# Nanobody design review: glycerol dehydratase

The target was glycerol dehydratase from Eubacteriales Family XIII. Incertae Sedis, possibly a single domain of it.

Target sequence: MLISEGSKPAIMIHVNEKFGGENILDQICHGIEEEGIPYEVKVVNGRDHIAMAYEACQTSRLGVGIGITEGYIALHYEKLEAESPLFCISTHEDMEKIRSMGTNGARLVKRMPFKNLRE

Starting nanobody, numbered sequentially along the chain: QVQLQESGGGLVQAGGSLRLSCTASGRTSRIKEVGWFRQAPGKDREFVAAINFIIDYTDNAGSVKGRFTISRDNAKNTVYLQMNSLKPEDTAVYYCAAASTGVGSSPNAYDYWGQGTQVTVSS

In silico complex, binder last:
């Protein structure tokens, strides 16, 4: 097919080139892994977590994208408007909330209730 | 650019029921979650229930679990809170709120708020 070459069913995670927060990425990936959903990480040249997440979800065969910058994490879904992500949090949040962003990406794929980010 | 209007409040005896409505108007297409909150005199605003539009799940505070049910009618841009087995402790002003981005864990995650409707439960 025209665009299916190299594509795999996976949540797409876009991380900007200057991102130095390996612990943040690890937590998000652990959240996805615990839910049993495949993911792929790609380093991109971007500064806007929302735009990065949107591009990721448009590329993802599962329709789910995560954008990670130094300051923010966005979780996006292919059916949402580009400037309107599903979730957005600061990278200064608790690691449990950061992990839950990954978990919620996987739960969106599975259409399962999200982990509660409310305290 | 979103306006929320609550209705359905009033006075009811303990053990009774009420149904609150929250009708949204304006730019409603980006709303992802609607929640109900309540505030009794002298207390902080308290989460009651929420409904997520993306996966159609609901969440309730522990104090109202089993008694209150949140639902929506997408065609009418309306979210309902069915309140059964009402107790005097449920007396409060009830507010609906809407979030147009990802929802956090506190009232500060909601972008738009209604003016509130009074619910009074007498013993």

All structures and effects on binding were computed predictions, not measurements.

## 1. K32Y

K32Y was predicted to bind more weakly than the starting design, which remained the current lead. In CDR1, K32 had rested against target L80 and L86 and hydrogen-bonded to target S84. The tyrosine variant could not be placed reliably, so loss of that bond was only a possible cause.

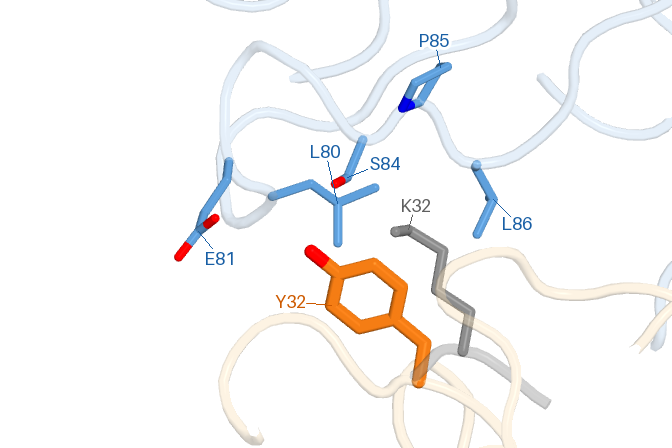
K32Y near target L80, S84 and L86, with the old side chain in gray, the new one in orange and target residues in blue. Only one of the repeated predictions is pictured each time, with dashes for its possible hydrogen bonds; the description keeps to bonds found in a majority of the models.

## 2. R30H+Y110N

R30H+Y110N came out far behind in the prediction. Binder R30 had formed a salt bridge with target E81, while Y110 in CDR3 only grazed target R118. A shorter, mostly neutral histidine would probably lose the bridge, but the new pose was uncertain and neither mutation was tested alone.

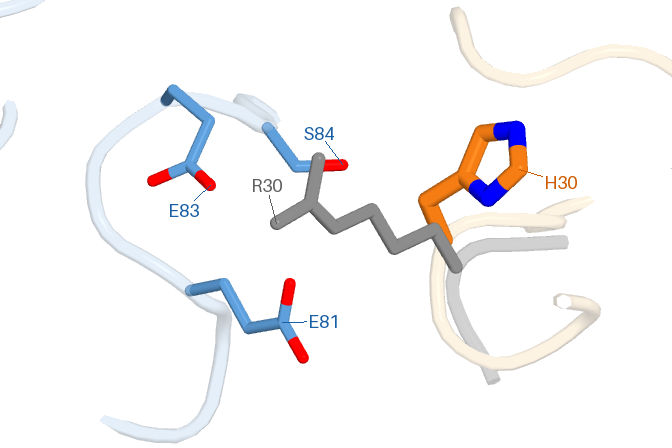
R30H, laid onto the earlier pose, near target E81, E83 and S84.

## 3. A109E

A109E left predicted binding about the same and was not kept. This CDR3 alanine had no consistent target contact, whereas glutamate hydrogen-bonded to target N116. The new bond may have done little more than replace bonds to water.

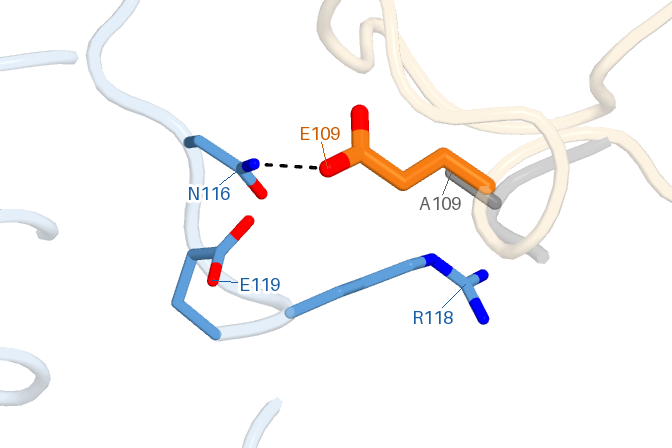
A109E near target N116, R118 and E119, with the old binder laid onto the new pose.

## 4. N52Y

With N52Y, predicted binding was far weaker. N52 in CDR2 had only brushed target F114, and the variant had no dependable pose. The site may have lacked room for an aromatic ring.

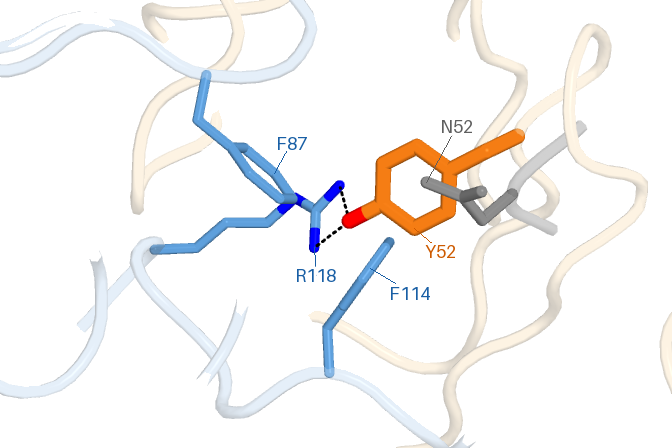
N52Y beside target F87, F114 and R118.

## 5. I55F

I55F fell far behind the current lead in the prediction. Binder I55 had nestled against target R111, M112 and F114. Phenylalanine is also hydrophobic, so its larger, flatter shape was the likelier problem, although the pose was too uncertain to show this.

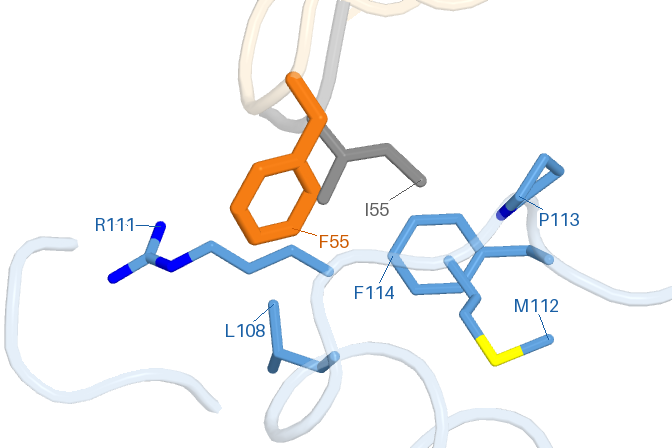
I55F beside target R111, M112 and F114.

## 6. Y57L

Y57L made essentially no difference to predicted binding and was not adopted. Y57 in CDR2 had lain against target P113 and F114, while leucine kept only the P113 contact. The aromatic ring and its hydroxyl therefore seemed dispensable.

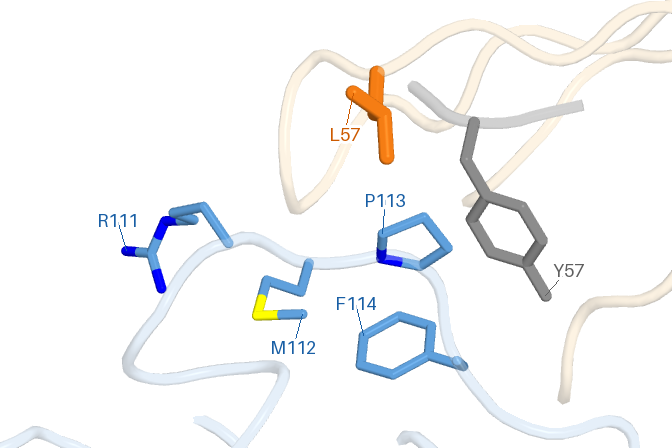
Y57L next to target P113 and F114.

## 7. N52F

N52F was predicted to bind far more weakly. As with tyrosine, the asparagine's light contact with target F114 gave way to an unreliable pose. The two results implicated the bulky ring, or the loss of the amide, more than the tyrosine hydroxyl.

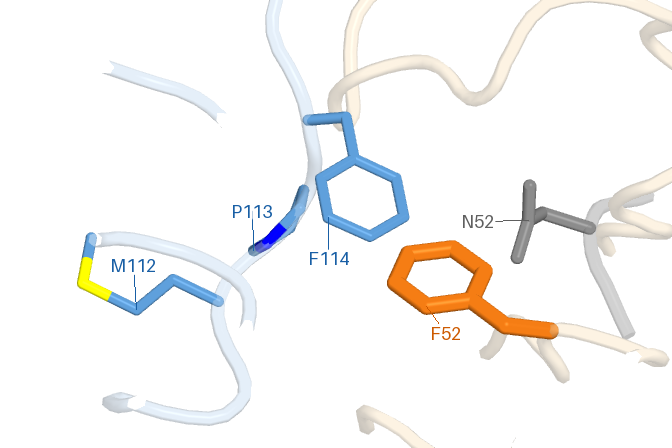
N52F near target M112, P113 and F114.

## 8. Y57M

Y57M came out behind in the prediction. The variant could not be positioned with confidence, leaving the fate of the contacts with target P113 and F114 unknown. Since leucine had been tolerated, flexible, unbranched methionine may have offered a less defined packing surface.

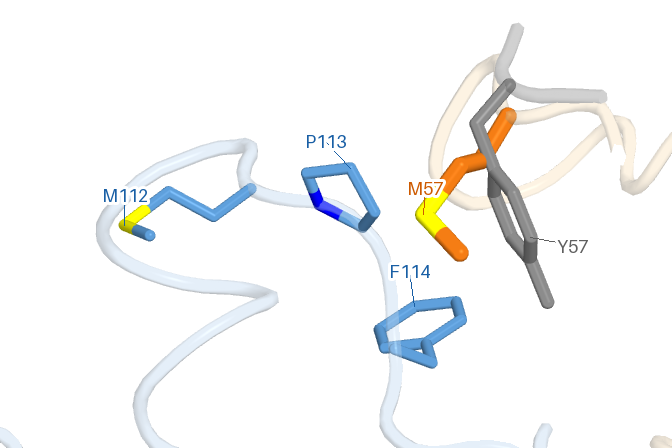
Y57M, laid onto the earlier pose, beside target M112, P113 and F114.

## 9. D59F

Predicted binding was much weaker with D59F. D59 in CDR2 had made no lasting target contact and the variant's placement was uncertain, so the contacts did not explain the drop.

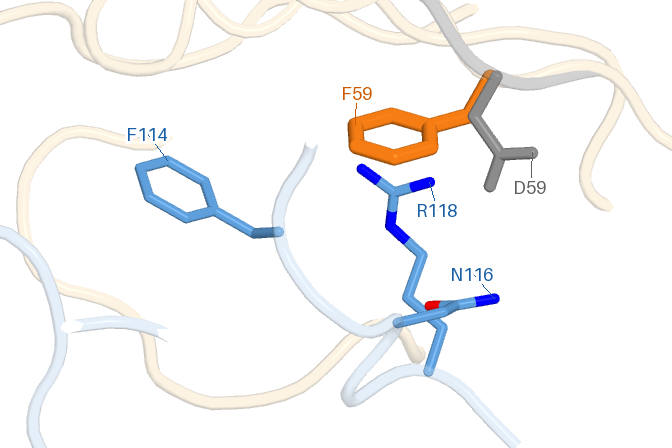
D59F, laid onto the earlier pose, near target F114, N116 and R118.

## 10. K32Y+A99R

K32Y+A99R was predicted to bind more tightly and became the current lead. The pose shifted, and binder Y32 kept the lysine's contact with target L86 but not those with L80 and S84. Binder T101 took over both, touching L80 and hydrogen-bonding to S84, while binder R30 also gained a bond to S84.

Neither alanine nor arginine at CDR3 position 99 consistently touched the target. Yet K32Y alone had come out behind, so A99R made the difference alongside Y32, perhaps by reshaping the loop. It was never tested by itself.

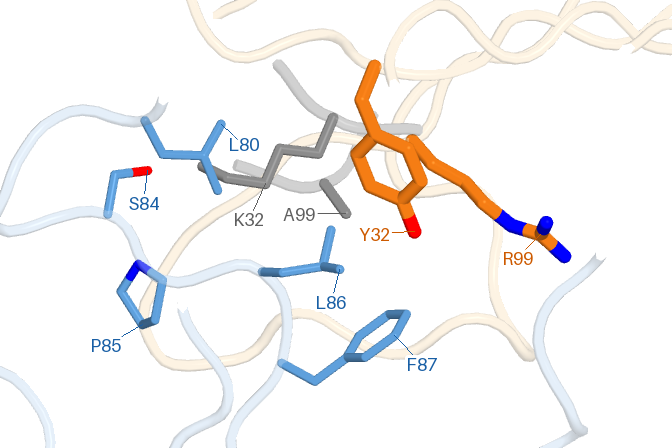
K32Y+A99R with target L80, S84 and L86.

## 11. S105V

S105V came out level with the current lead in the prediction and was set aside. Binder S105 had hydrogen-bonded to the backbone of target L86, whereas valine, lacking a hydroxyl, only skimmed target C88 and I89. Binder T101 and G102 also lost their bonds to target S84. The contacts did not explain why these losses cost so little.

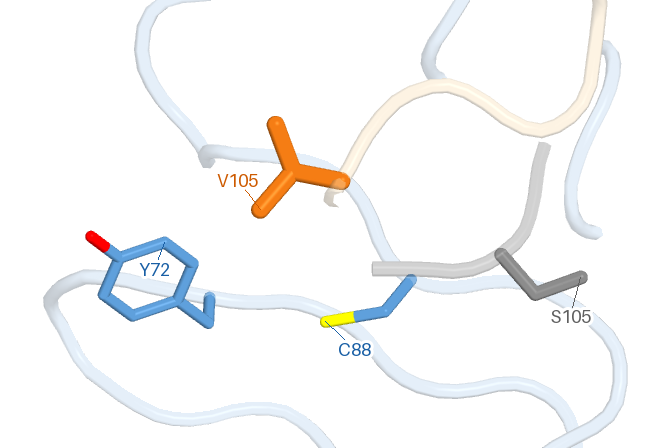
S105V near target Y72 and C88, with the old binder laid onto the new pose.

## 12. N108G

With N108G, predicted binding was stronger, and the mutation was carried forward. Binder N108 had leaned on target L117 and R118 and hydrogen-bonded to the L117 backbone. Glycine made only glancing contact with target F87 and N116, and binder S105 lost its bond to target L86. These losses did not account for a gain, but glycine's backbone freedom may have eased strain in CDR3.

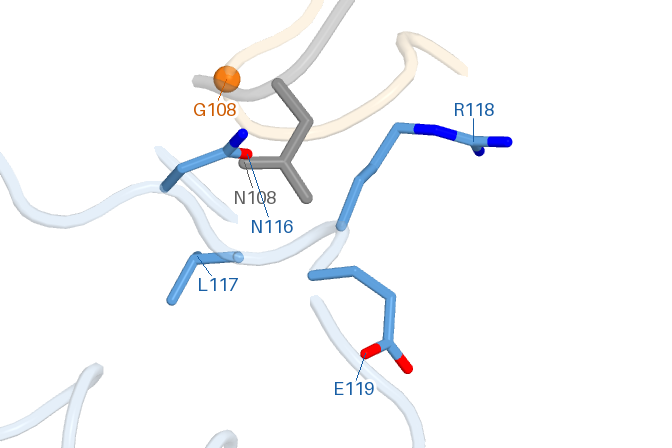
N108G beside target N116, L117 and R118.

## 13. S106G

Predicted binding was about unchanged by S106G, so serine stayed. Binder S106 had grazed target R118, and glycine added faint contacts with target F87 and L117. Hydrogen bonds formed between binder S105 and target R118 and between the backbones of binder P107 and target L117. Binder I55 lost contact with target F114, possibly offsetting those gains.

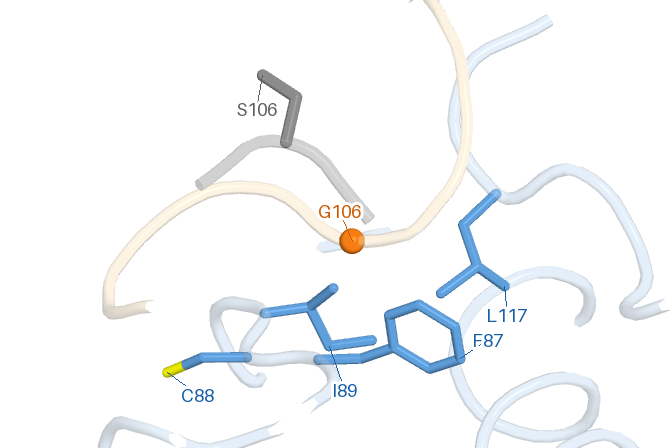
S106G near target F87 and L117, with the old binder laid onto the new pose.

## 14. A109E

A109E, now added to K32Y+A99R+N108G, came out ahead in the prediction and was retained. The alanine had brushed target R118, while glutamate had no persistent partner. Elsewhere, binder Y32 reached target F114, and binder S105 met target F87 and regained its bond to the L86 backbone. Binder I55 and P107 lost contact with target F114 and L117, respectively. The benefit seemed indirect and dependent on the earlier mutations, since A109E had been neutral in design 3.

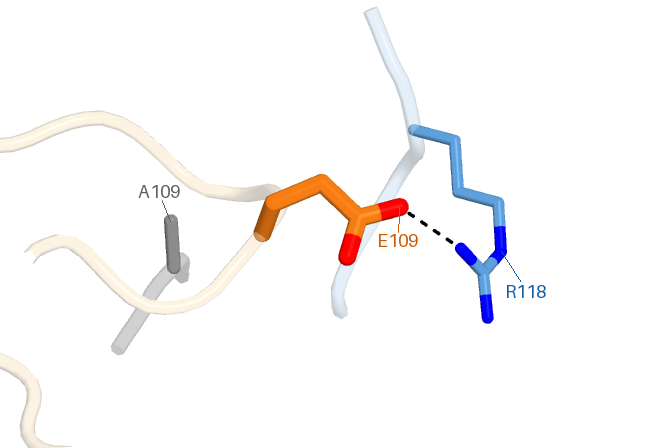
A109E near target R118.

## 15. T101V

T101V was predicted to bind more weakly than the current lead. Valine preserved the threonine's packing against target L80, S84 and L86 but lost its hydrogen bond to S84. Binder G102 also lost its backbone bond to S84, and binder R30 lost both its S84 packing and its salt bridge with target E81. Because valine and threonine are similar in shape, the hydroxyl probably helped organize this polar network.

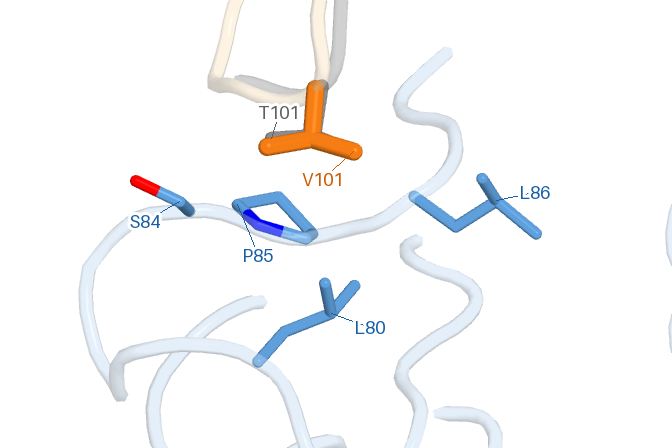
T101V beside target L80, S84 and L86.

## 16. E109R

E109R fell behind in the prediction. Binder E109 had no regular contact, and arginine only just reached target E119. The backbone of binder G108 gained a bond to target N116, while binder S105 lost contact with target F87. A positive charge near target R118 may have been less suitable than a neutral or negative one.

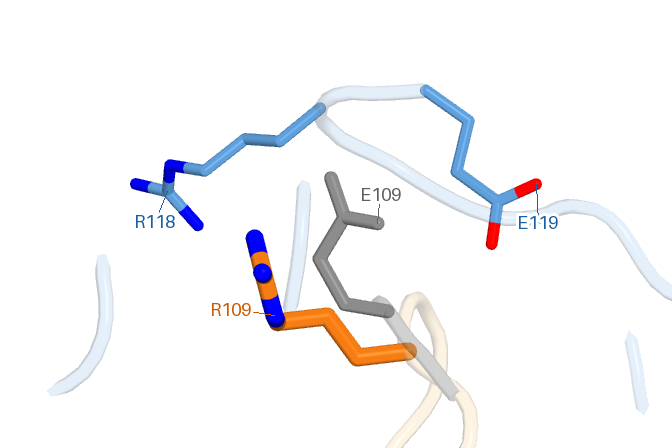
E109R near target R118 and E119.

## 17. V103P

V103P strengthened predicted binding and joined the current lead. Binder V103 had loosely touched target I50, E83, P85 and C88, whereas proline settled against I50. Binder I55 recovered its contact with target F114, although binder S105 lost target F87. Proline may have helped both by supplying a nonpolar contact and by stiffening CDR3.

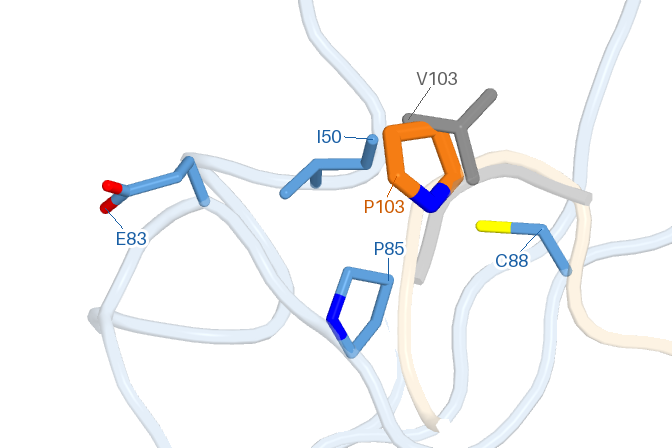
V103P among target I50, E83, P85 and C88.

## 18. S100L+T101V

S100L+T101V roughly matched the current lead in the prediction and was not kept. Neither residue at binder position 100 engaged the target consistently. Valine kept its packing, but the R30, T101 and G102 interactions lost in design 15 disappeared again, while binder S105 regained target F87. Either S100L or the inherited V103P may have cushioned the loss of the hydroxyl.

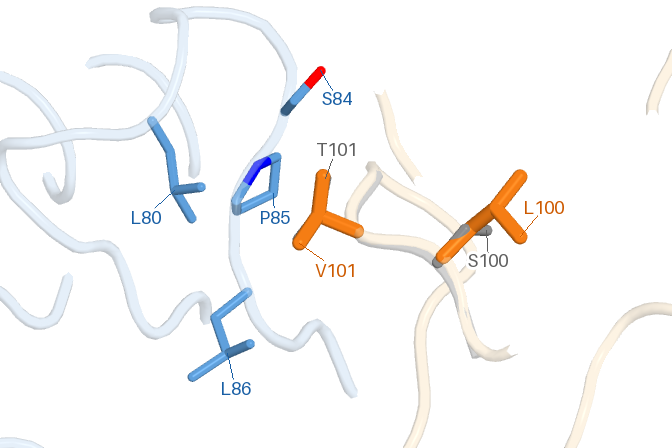
S100L+T101V near target L80, S84 and L86.

## Final design and what the target favored

Design 17, carrying K32Y+A99R+V103P+N108G+A109E, was the best overall. It was predicted to bind far more tightly than the starting nanobody, with a confidently modelled interface.

Final sequence: QVQLQESGGGLVQAGGSLRLSCTASGRTSRIYEVGWFRQAPGKDREFVAAINFIIDYTDNAGSVKGRFTISRDNAKNTVYLQMNSLKPEDTAVYYCAARSTGPGSSPGEYDYWGQGTQVTVSS

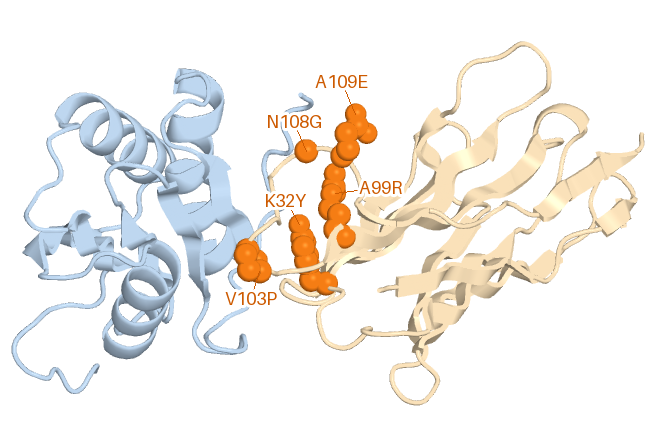
The final complex, with the target in pale blue, the binder in pale orange and side chains that differ from the start as orange spheres.

The predictions favored a polar network around target E81 and S84, supplied by binder R30, the T101 hydroxyl and the G102 backbone. CDR3 also followed the target strand, with S105 bonding to the backbones of target L86 and C88, although valine was tolerated at 105.

Nonpolar contacts surrounded this network. Binder Y32, favored only together with R99, met target L86 and F114, while binder P103 met target I50 and binder P107 met target F87. In CDR2, I54 touched target Y77, I55 touched target R111 and F114, and either tyrosine or leucine at 57 suited target P113. Glycine at binder position 108 and then glutamate at 109 were favored without firm contacts of their own.

The predictions argued against aromatic rings at binder positions 52, 55 and 59, methionine at 57, arginine at 109, T101V alone and the R30H+Y110N pair. They also supported retesting mutations once the surrounding loops had changed.